# Changing a minibinder against a Methylobacterium nucleotidyl transferase domain protein

Target, a polymerase nucleotidyl transferase domain-containing protein from Methylobacterium: MTKPASVAELVPATGEYPALKTLLKRIEAVYAPEDVLLFGSRAKGTAGPDSDWDLLVVLPDDADERLLDPLLGYETQRGSGIYADVLCSFKSEFLADLGVANSRTRDIAGHAVRVFSR

Starting binder, 70 residues: QREYSKEELEKLAESMSPKRRRLFLKLMEIAGSIVKNSDGTLEISVPGEGTKTLSWAQLEAYLYKKEKKQ

A model of the two together, with the target as the first chain:
Amino acid sequence: MTKPASVAELVPATGEYPALKTLLKRIEAVYAPEDVLLFGSRAKGTAGPDSDWDLLVVLPDDADERLLDPLLGYETQRGSGIYADVLCSFKSEFLADLGVANSRTRDIAGHAVRVFSR
Amino acid sequence: QREYSKEELEKLAESMSPKRRRLFLKLMEIAGSIVKNSDGTLEISVPGEGTKTLSWAQLEAYLYKKEKKQ
């Protein structure tokens, strides 16, 4: 393969989740992401009503590394109406980790749903 | 990724569902340091046990074993 894989090629599923509407608007404004992936029990369809929303924000590689701080994820989700774990990764790191057998990132990509894409 | 102060850990716990918050607060009682990785795992340091990287499910199992040894 002569060009880099895209997130859309590796995580083809998409979805819209009304409960995420407020948080996704904030994520777009704060992070300027390339993609946002929903994973975990909400993406697998195994969630209870009080389950966390697990999100991975995929950033362009030239993004400010300060965006990786989990406290920014806390501040972004605070008051959005849900419990959300907002995680971040640079695109190149996400793609590299997919190449590692049994990596957590490969597990995520195997069930994730893209809830935002550029 | 950096280590978090107690105040910062308490803020992170506020974003968690009741089940994850309960597990996280128990972890805070025993860990010397806690780091959240971008893949959703927790990297923890526990005195006498070194560093571990655990998913939420692995954390739950780990804490259950610690409680049974009491």
């Amino acid at each position: 393969m002569t060009k880099p894989a895209s997130v859309a090629e590796l995580v083809p599923a998409t979805g819209e989740y009304p409960a995420l509407k407020t948080l996704l608007k904030r994520i777009e404004a704060v992070y300027a992401p390339e993609d946002v992936l929903l994973f975990g029990s909400r993406a697998k369809g195994t969630a209870g009503p009080d389950s966390d929303w697990d999100l991975l924000v995929v950033l362009p590689d030239d993004a400010d590394e300060r965006l990786l701080d989990p406290l920014l994820g806390y501040e972004t989700q605070r008051g959005s109406g849900i419990y959300a774990d907002v995680l971040c990764s640079f695109k190149s790191e996400f793609l590299a980790d997919l190449g590692v057998a049994n990596s957590r990132t490969r597990d995520i990509a195997g069930h994730a749903v893209r809830v935002f894409s550029r | 990724q950096r280590e978090y102060s107690k105040e910062e850990l308490e803020k992170l716990a506020e974003s968690m569902s009741p089940k994850r918050r309960r597990l996280f607060l128990k972890l805070m009682e025993i860990a010397g340091s806690i780091v959240k990785n971008s893949d959703g795992t927790l990297e923890i340091s526990v005195p006498g046990e070194g560093t571990k990287t655990l998913s939420w499910a692995q954390l739950e199992a780990y804490l259950y074993k610690k409680e049974k040894k009491q």

The target site includes a helical surface (Pro70, Leu71, Tyr74), an acidic cluster (Asp52, Asp54, Asp85) beside Tyr83, and a region around Leu56, Asp97 and Arg104. Every structure and binding effect here is computed rather than measured. Each trial is compared with the parent, the best design up to that point.

## E14H

Binder Glu14, in the first helix, hydrogen-bonds to target Tyr74. Is predicted binding gained or reduced with E14H?

Result: Reduced, and the parent stays. His14 finds no steady partner, and binder Ser15 loses contact with target Gln77. Histidine probably cannot reach the tyrosine hydroxyl as glutamate does.

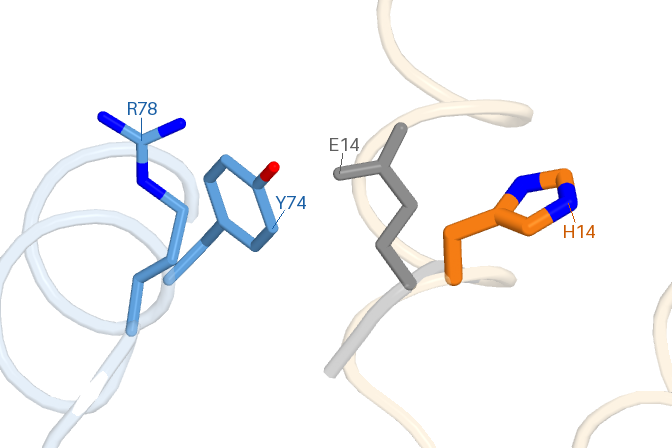
E14H near target Tyr74 and Arg78, with the old side chain gray, the new one orange and target residues blue. Here and below, any dashes link polar atoms that lie close in one sampled model; the description keeps to bonds found in a majority of the models.

## S17A/D39L

Both binder residues lie in loops. Ser17 hydrogen-bonds to target Asp52 and rests on Tyr83; Asp39 lies against target Arg104, with a backbone hydrogen bond. If S17A/D39L were made, would predicted binding suffer?

Result: No, it would improve, and both changes carry forward. The backbone bonds survive. Ala17 packs against Asp52 and Tyr83, while Leu39 reaches target Leu56. Binder Arg21 gains a hydrogen bond to Tyr83 as Pro18 slips off it. The added nonpolar contact plausibly helps, though neither change is tested alone.

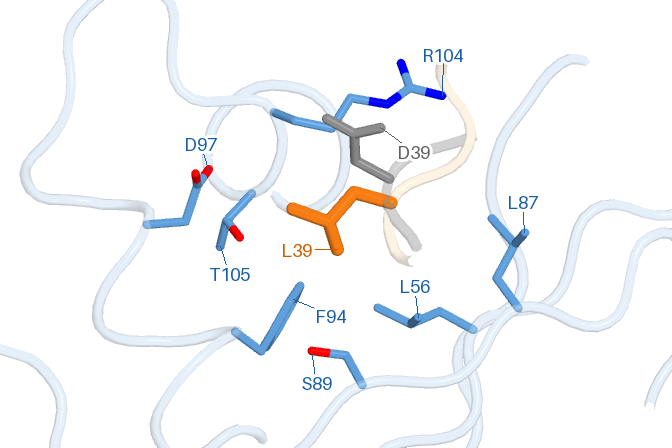
D39L among target Leu56, Phe94, Asp97 and Arg104.

## R20E

Binder Arg20, in the second helix, forms salt bridges with target Asp52, Asp54 and Asp85. Would you expect R20E to loosen the binder's hold?

Result: Yes, the predicted hold loosens greatly, and the parent stays. No reliable bound arrangement emerges, probably because the acidic cluster repels glutamate.

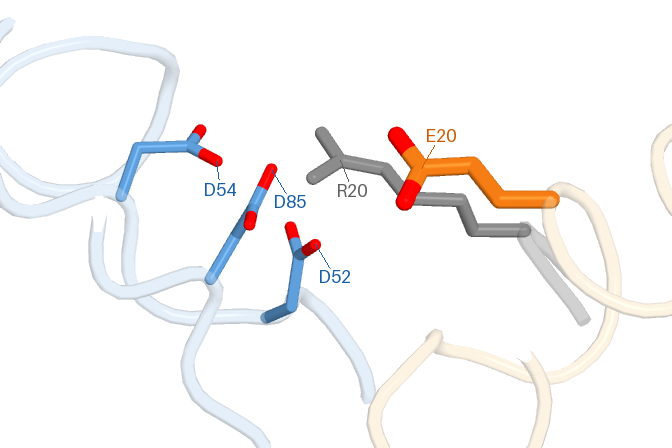
R20E beside target Asp52, Asp54 and Asp85.

## Y4L

Binder Tyr4, in the opening loop, rests on target Pro70. Is predicted binding gained or reduced with Y4L?

Result: Gained, by a large margin, and Y4L carries forward. Yet Leu4 makes no steady target contact, and binder Arg21 loses its bond to Tyr83. The contacts do not explain this gain.

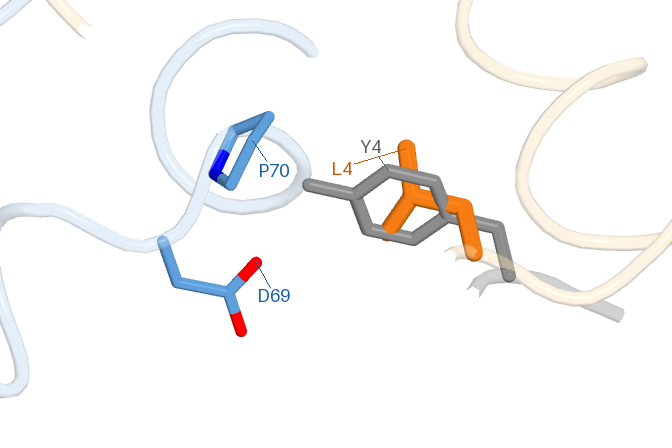
Y4L near target Asp69 and Pro70.

## E8D/E43T/S45N/K66R

Binder Glu8, in the first helix, lies against target Leu71. Glu43 and Ser45 in the binder's second strand, and Lys66 in its third helix, have no steady target contact. If E8D/E43T/S45N/K66R were made, would predicted binding suffer?

Result: No, it would improve, and this becomes the parent. Asp8 still meets Leu71 and the others stay off the interface, so the contacts offer no explanation.

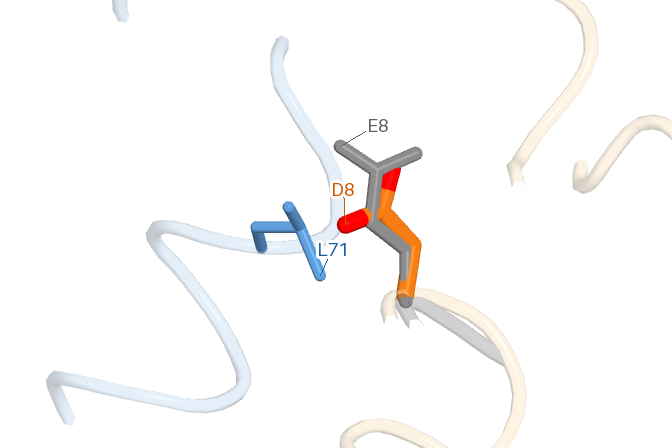
E8D beside target Leu71.

## R20N

Binder Arg20 pairs with the target's acidic cluster. Would you expect R20N to loosen the hold?

Result: Yes, the modelled hold is far weaker, and the parent stays. Asn20 only hydrogen-bonds to Asp52, and binder Thr41 comes off target Arg104. Even a neutral replacement does poorly, suggesting that the cluster needs a positive charge.

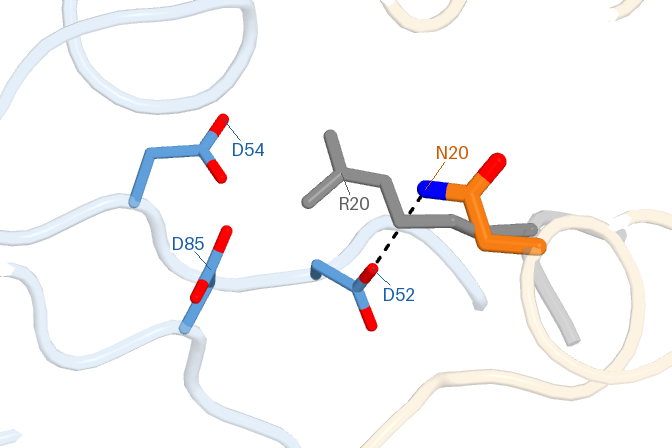
R20N beside target Asp52, Asp54 and Asp85.

## L12D

Binder Leu12, in the first helix, sits against target Pro70 and Leu71. Is predicted binding gained or reduced with L12D?

Result: Sharply reduced, so Leu12 stays. The complex cannot be modelled with confidence. Burying a charge against this nonpolar surface is probably costly.

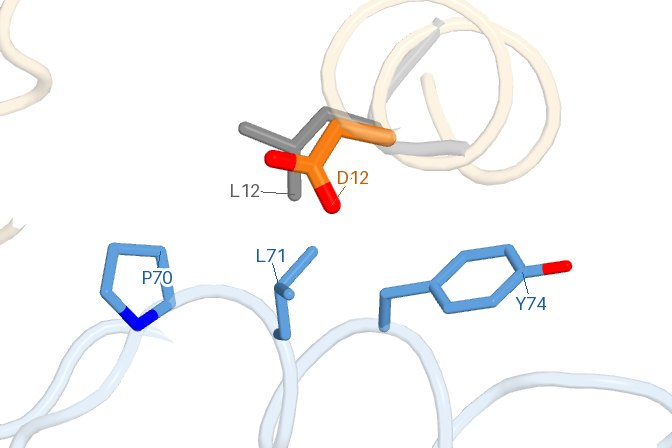
L12D laid onto the parent's pose, near target Pro70, Leu71 and Tyr74.

## L12Y/N37I

Binder Leu12 covers target Pro70 and Leu71, while Asn37, in the first strand, grazes target Leu87. If L12Y/N37I were made, would predicted binding suffer?

Result: Yes, it would, and the parent stays. Ile37 packs against Leu87. Tyr12 keeps Pro70, leaves Leu71 and hydrogen-bonds to target Asp85, while binder Arg20 and Lys36 lose their salt bridges to that aspartate. Tyrosine may displace better partners, though its effect is not isolated.

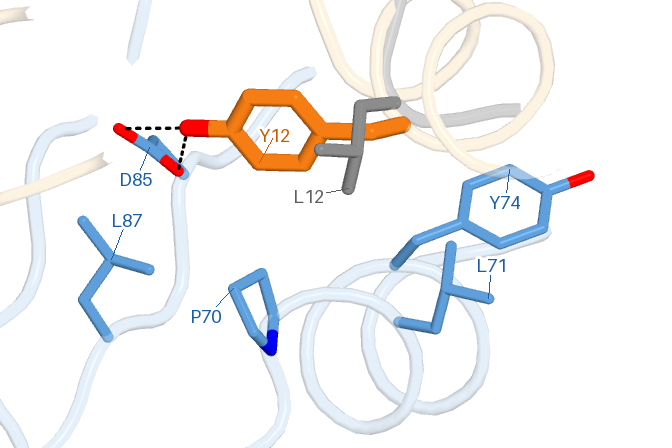
L12Y among target Pro70, Leu71, Tyr74, Asp85 and Leu87.

## L12M/L39A

Binder Leu12 touches target Pro70 and Leu71; Leu39 nestles against target Leu56, Asp97 and Arg104. Would you expect L12M/L39A to loosen the hold?

Result: Yes, the computed hold is much looser, and both leucines stay. Met12 keeps leucine's partners, but Ala39 retains only Arg104, and binder Ser15 loses a backbone bond to target Ala84. Lost bulk at position 39 is a likely cause, though methionine may contribute.

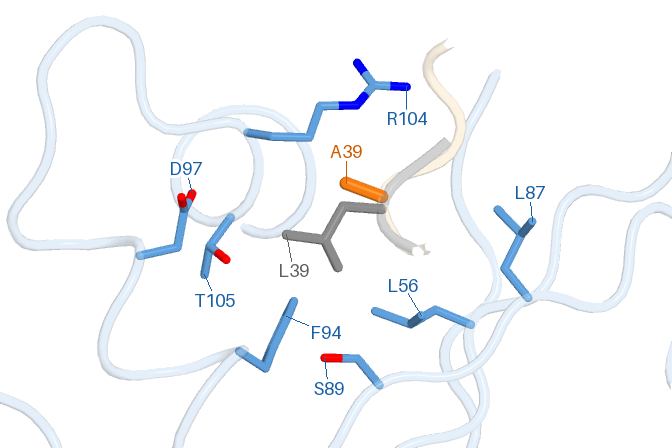
L39A among target Leu56, Phe94, Asp97 and Arg104.

## M16Q

Binder Met16, in a loop, brushes target Asp52 and Tyr83. Is predicted binding gained or reduced with M16Q?

Result: Reduced, so Met16 stays. Gln16 also skims target Ala84 and Asp85 without a firm contact, and Ser15's backbone bond to Ala84 disappears. Methionine may support the local shape better than a polar residue does.

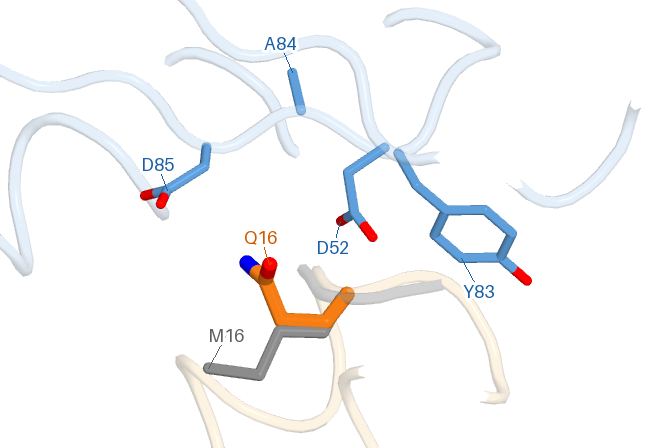
M16Q near target Asp52, Tyr83, Ala84 and Asp85.

## L39N

Binder Leu39 contacts target Leu56, Asp97 and Arg104, with a backbone bond to the arginine. If L39N were made, would predicted binding suffer?

Result: Yes, severely, and the parent stays. Asn39 touches Arg104 and target Ile108 but gives up Leu56, Asp97 and the backbone bond. Binder Thr41 also leaves Arg104. Asparagine is close to leucine in size, so nonpolar character appears to matter.

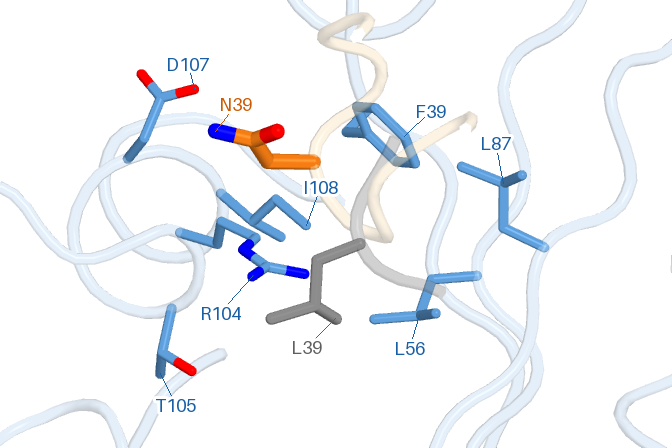
L39N near target Leu56, Leu87, Arg104 and Ile108.

## D8E/A17S/R20K/R66L

On the binder, Asp8 touches target Leu71, Ala17 meets Asp52 and Tyr83, Arg20 engages the acidic cluster, and Arg66 has no steady partner. Would you expect D8E/A17S/R20K/R66L to loosen the hold?

Result: Yes, the predicted hold loosens, and the parent stays. Glu8 keeps Leu71, Ser17 regains its side-chain bond to Asp52, and Leu66 remains off the interface. Lys20 pairs with Asp52 and Asp54 but misses Asp85. Arginine's broader charged tip may span the cluster better, although the other changes could share responsibility.

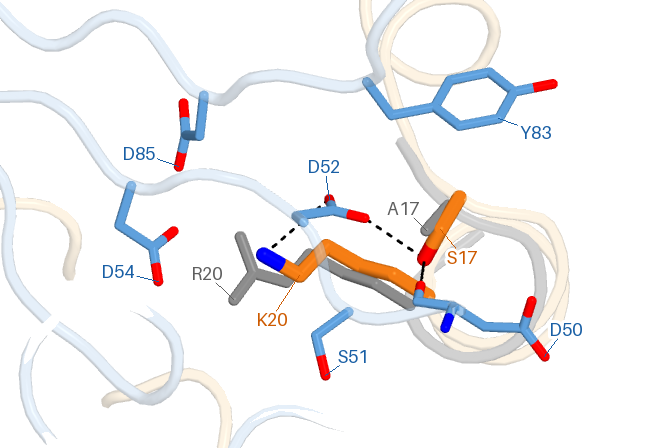
A17S and R20K near target Asp52, Asp54, Tyr83 and Asp85.

## D8Y/S38P

Binder Asp8 lies on target Leu71, and the binder's loop residue Ser38 lightly touches target Leu56, Leu87, Cys88 and Ser89. Is predicted binding gained or reduced with D8Y/S38P?

Result: Reduced, and neither change is kept. Tyr8 covers Pro70 and Leu71, but binder Leu12 loses both, and binder Arg2 loses its salt bridge to target Asp69. Pro38 grazes only Leu87 and Cys88. The ring may crowd Leu12 out, or proline may distort the loop.

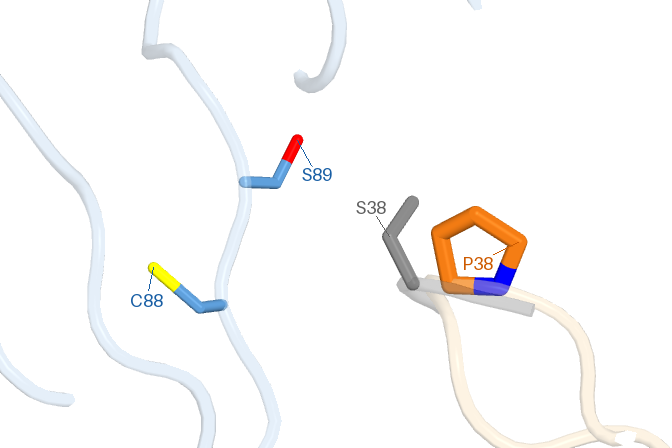
S38P beside target Cys88 and Ser89.

## R2F/P18Q/G40D/T41V

Binder Arg2, in the opening loop, pairs with target Asp69, and Pro18, in the second helix, brushes Asp50 and Tyr83. In the binder's second strand, Gly40 skims target Leu87 and Arg104, while Thr41 rests on Arg104. If R2F/P18Q/G40D/T41V were made, would predicted binding suffer?

Result: Yes, badly, and the parent stays. No dependable bound structure emerges. Removing Arg2's charge or crowding the glycine position could be responsible, but the effects cannot be separated.

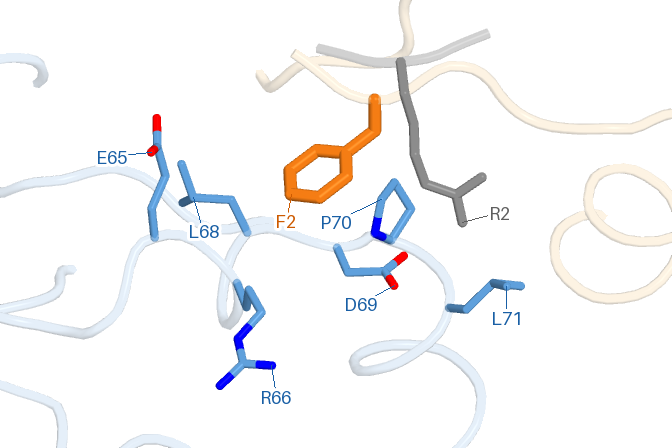
R2F near target Glu65, Arg66, Asp69 and Pro70.

## R21Y

Binder Arg21, in the second helix, only grazes target Tyr83. Would you expect R21Y to loosen the hold?

Result: Yes, the modelled hold loosens, so Arg21 stays. Tyr21 has no steady partner. Binder Leu12 shifts from Pro70 toward Tyr74, and Leu39 loses Asp97, suggesting an indirect effect on how the binder sits.

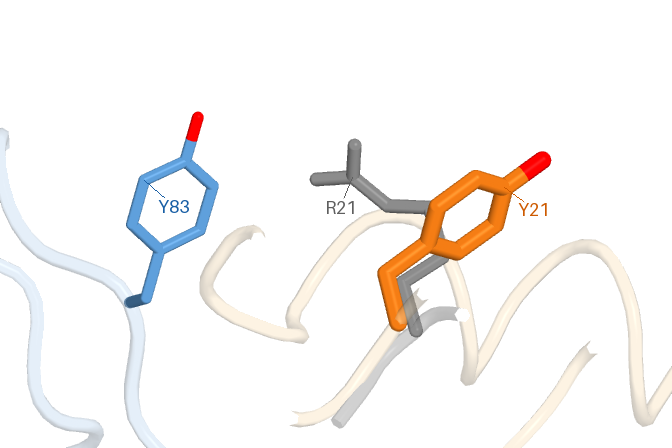
R21Y near target Tyr83.

## R21H

Binder Arg21 again starts in light contact with target Tyr83. Is predicted binding gained or reduced with R21H?

Result: Neither; it is about unchanged, and the parent stays. His21 makes no steady contact, and Ser15's backbone bond to Ala84 is lost without evident cost. Arginine therefore seems dispensable here, though the contacts do not establish why histidine fares better than tyrosine.

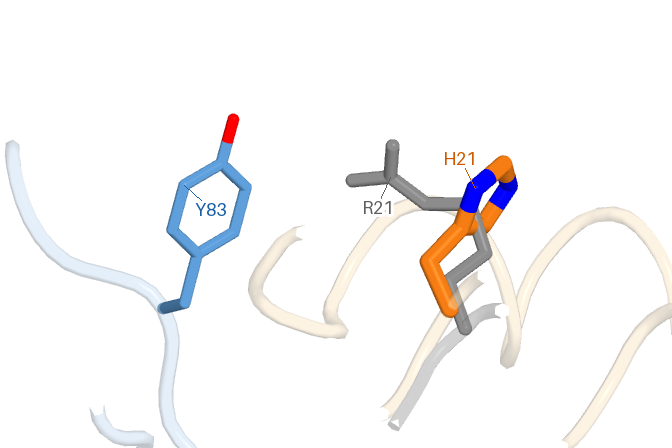
R21H near target Tyr83.

## What this target wants

The best design carries Y4L/E8D/S17A/D39L/E43T/S45N/K66R. It is predicted to bind far better than the start, with a confidently modelled interface.

Final binder: QRELSKEDLEKLAESMAPKRRRLFLKLMEIAGSIVKNSLGTLTINVPGEGTKTLSWAQLEAYLYKREKKQ

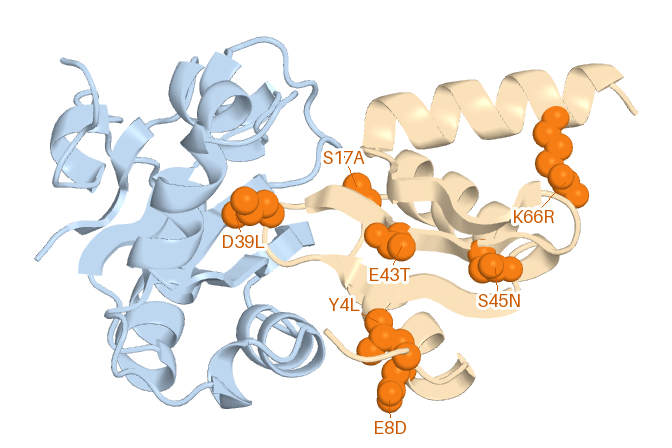
The final complex, with the target pale blue, the binder pale orange and side chains that differ from the start as orange spheres.

The predictions favor arginine at binder position 20, facing target Asp52, Asp54 and Asp85, with binder Lys36 also pairing with Asp85. They favor leucine at position 12 against target Pro70 and Leu71, and leucine at position 39 against Leu56, Asp97 and Arg104. Around these anchors they prefer Glu14 bonding to target Tyr74, methionine over glutamine at position 16 and, for unexplained reasons, leucine over tyrosine at position 4. The best design also keeps Arg2 paired with target Asp69 and a small residue at position 17 beside Asp52, though neither is tested alone.

The predictions argue against removing or reversing the charge at position 20, an acid at position 12, a polar amide at position 39 and tyrosine at position 21. Designs with tyrosine at position 8 or 12 also fare worse, alongside other changes, and their new contacts come at the expense of existing ones.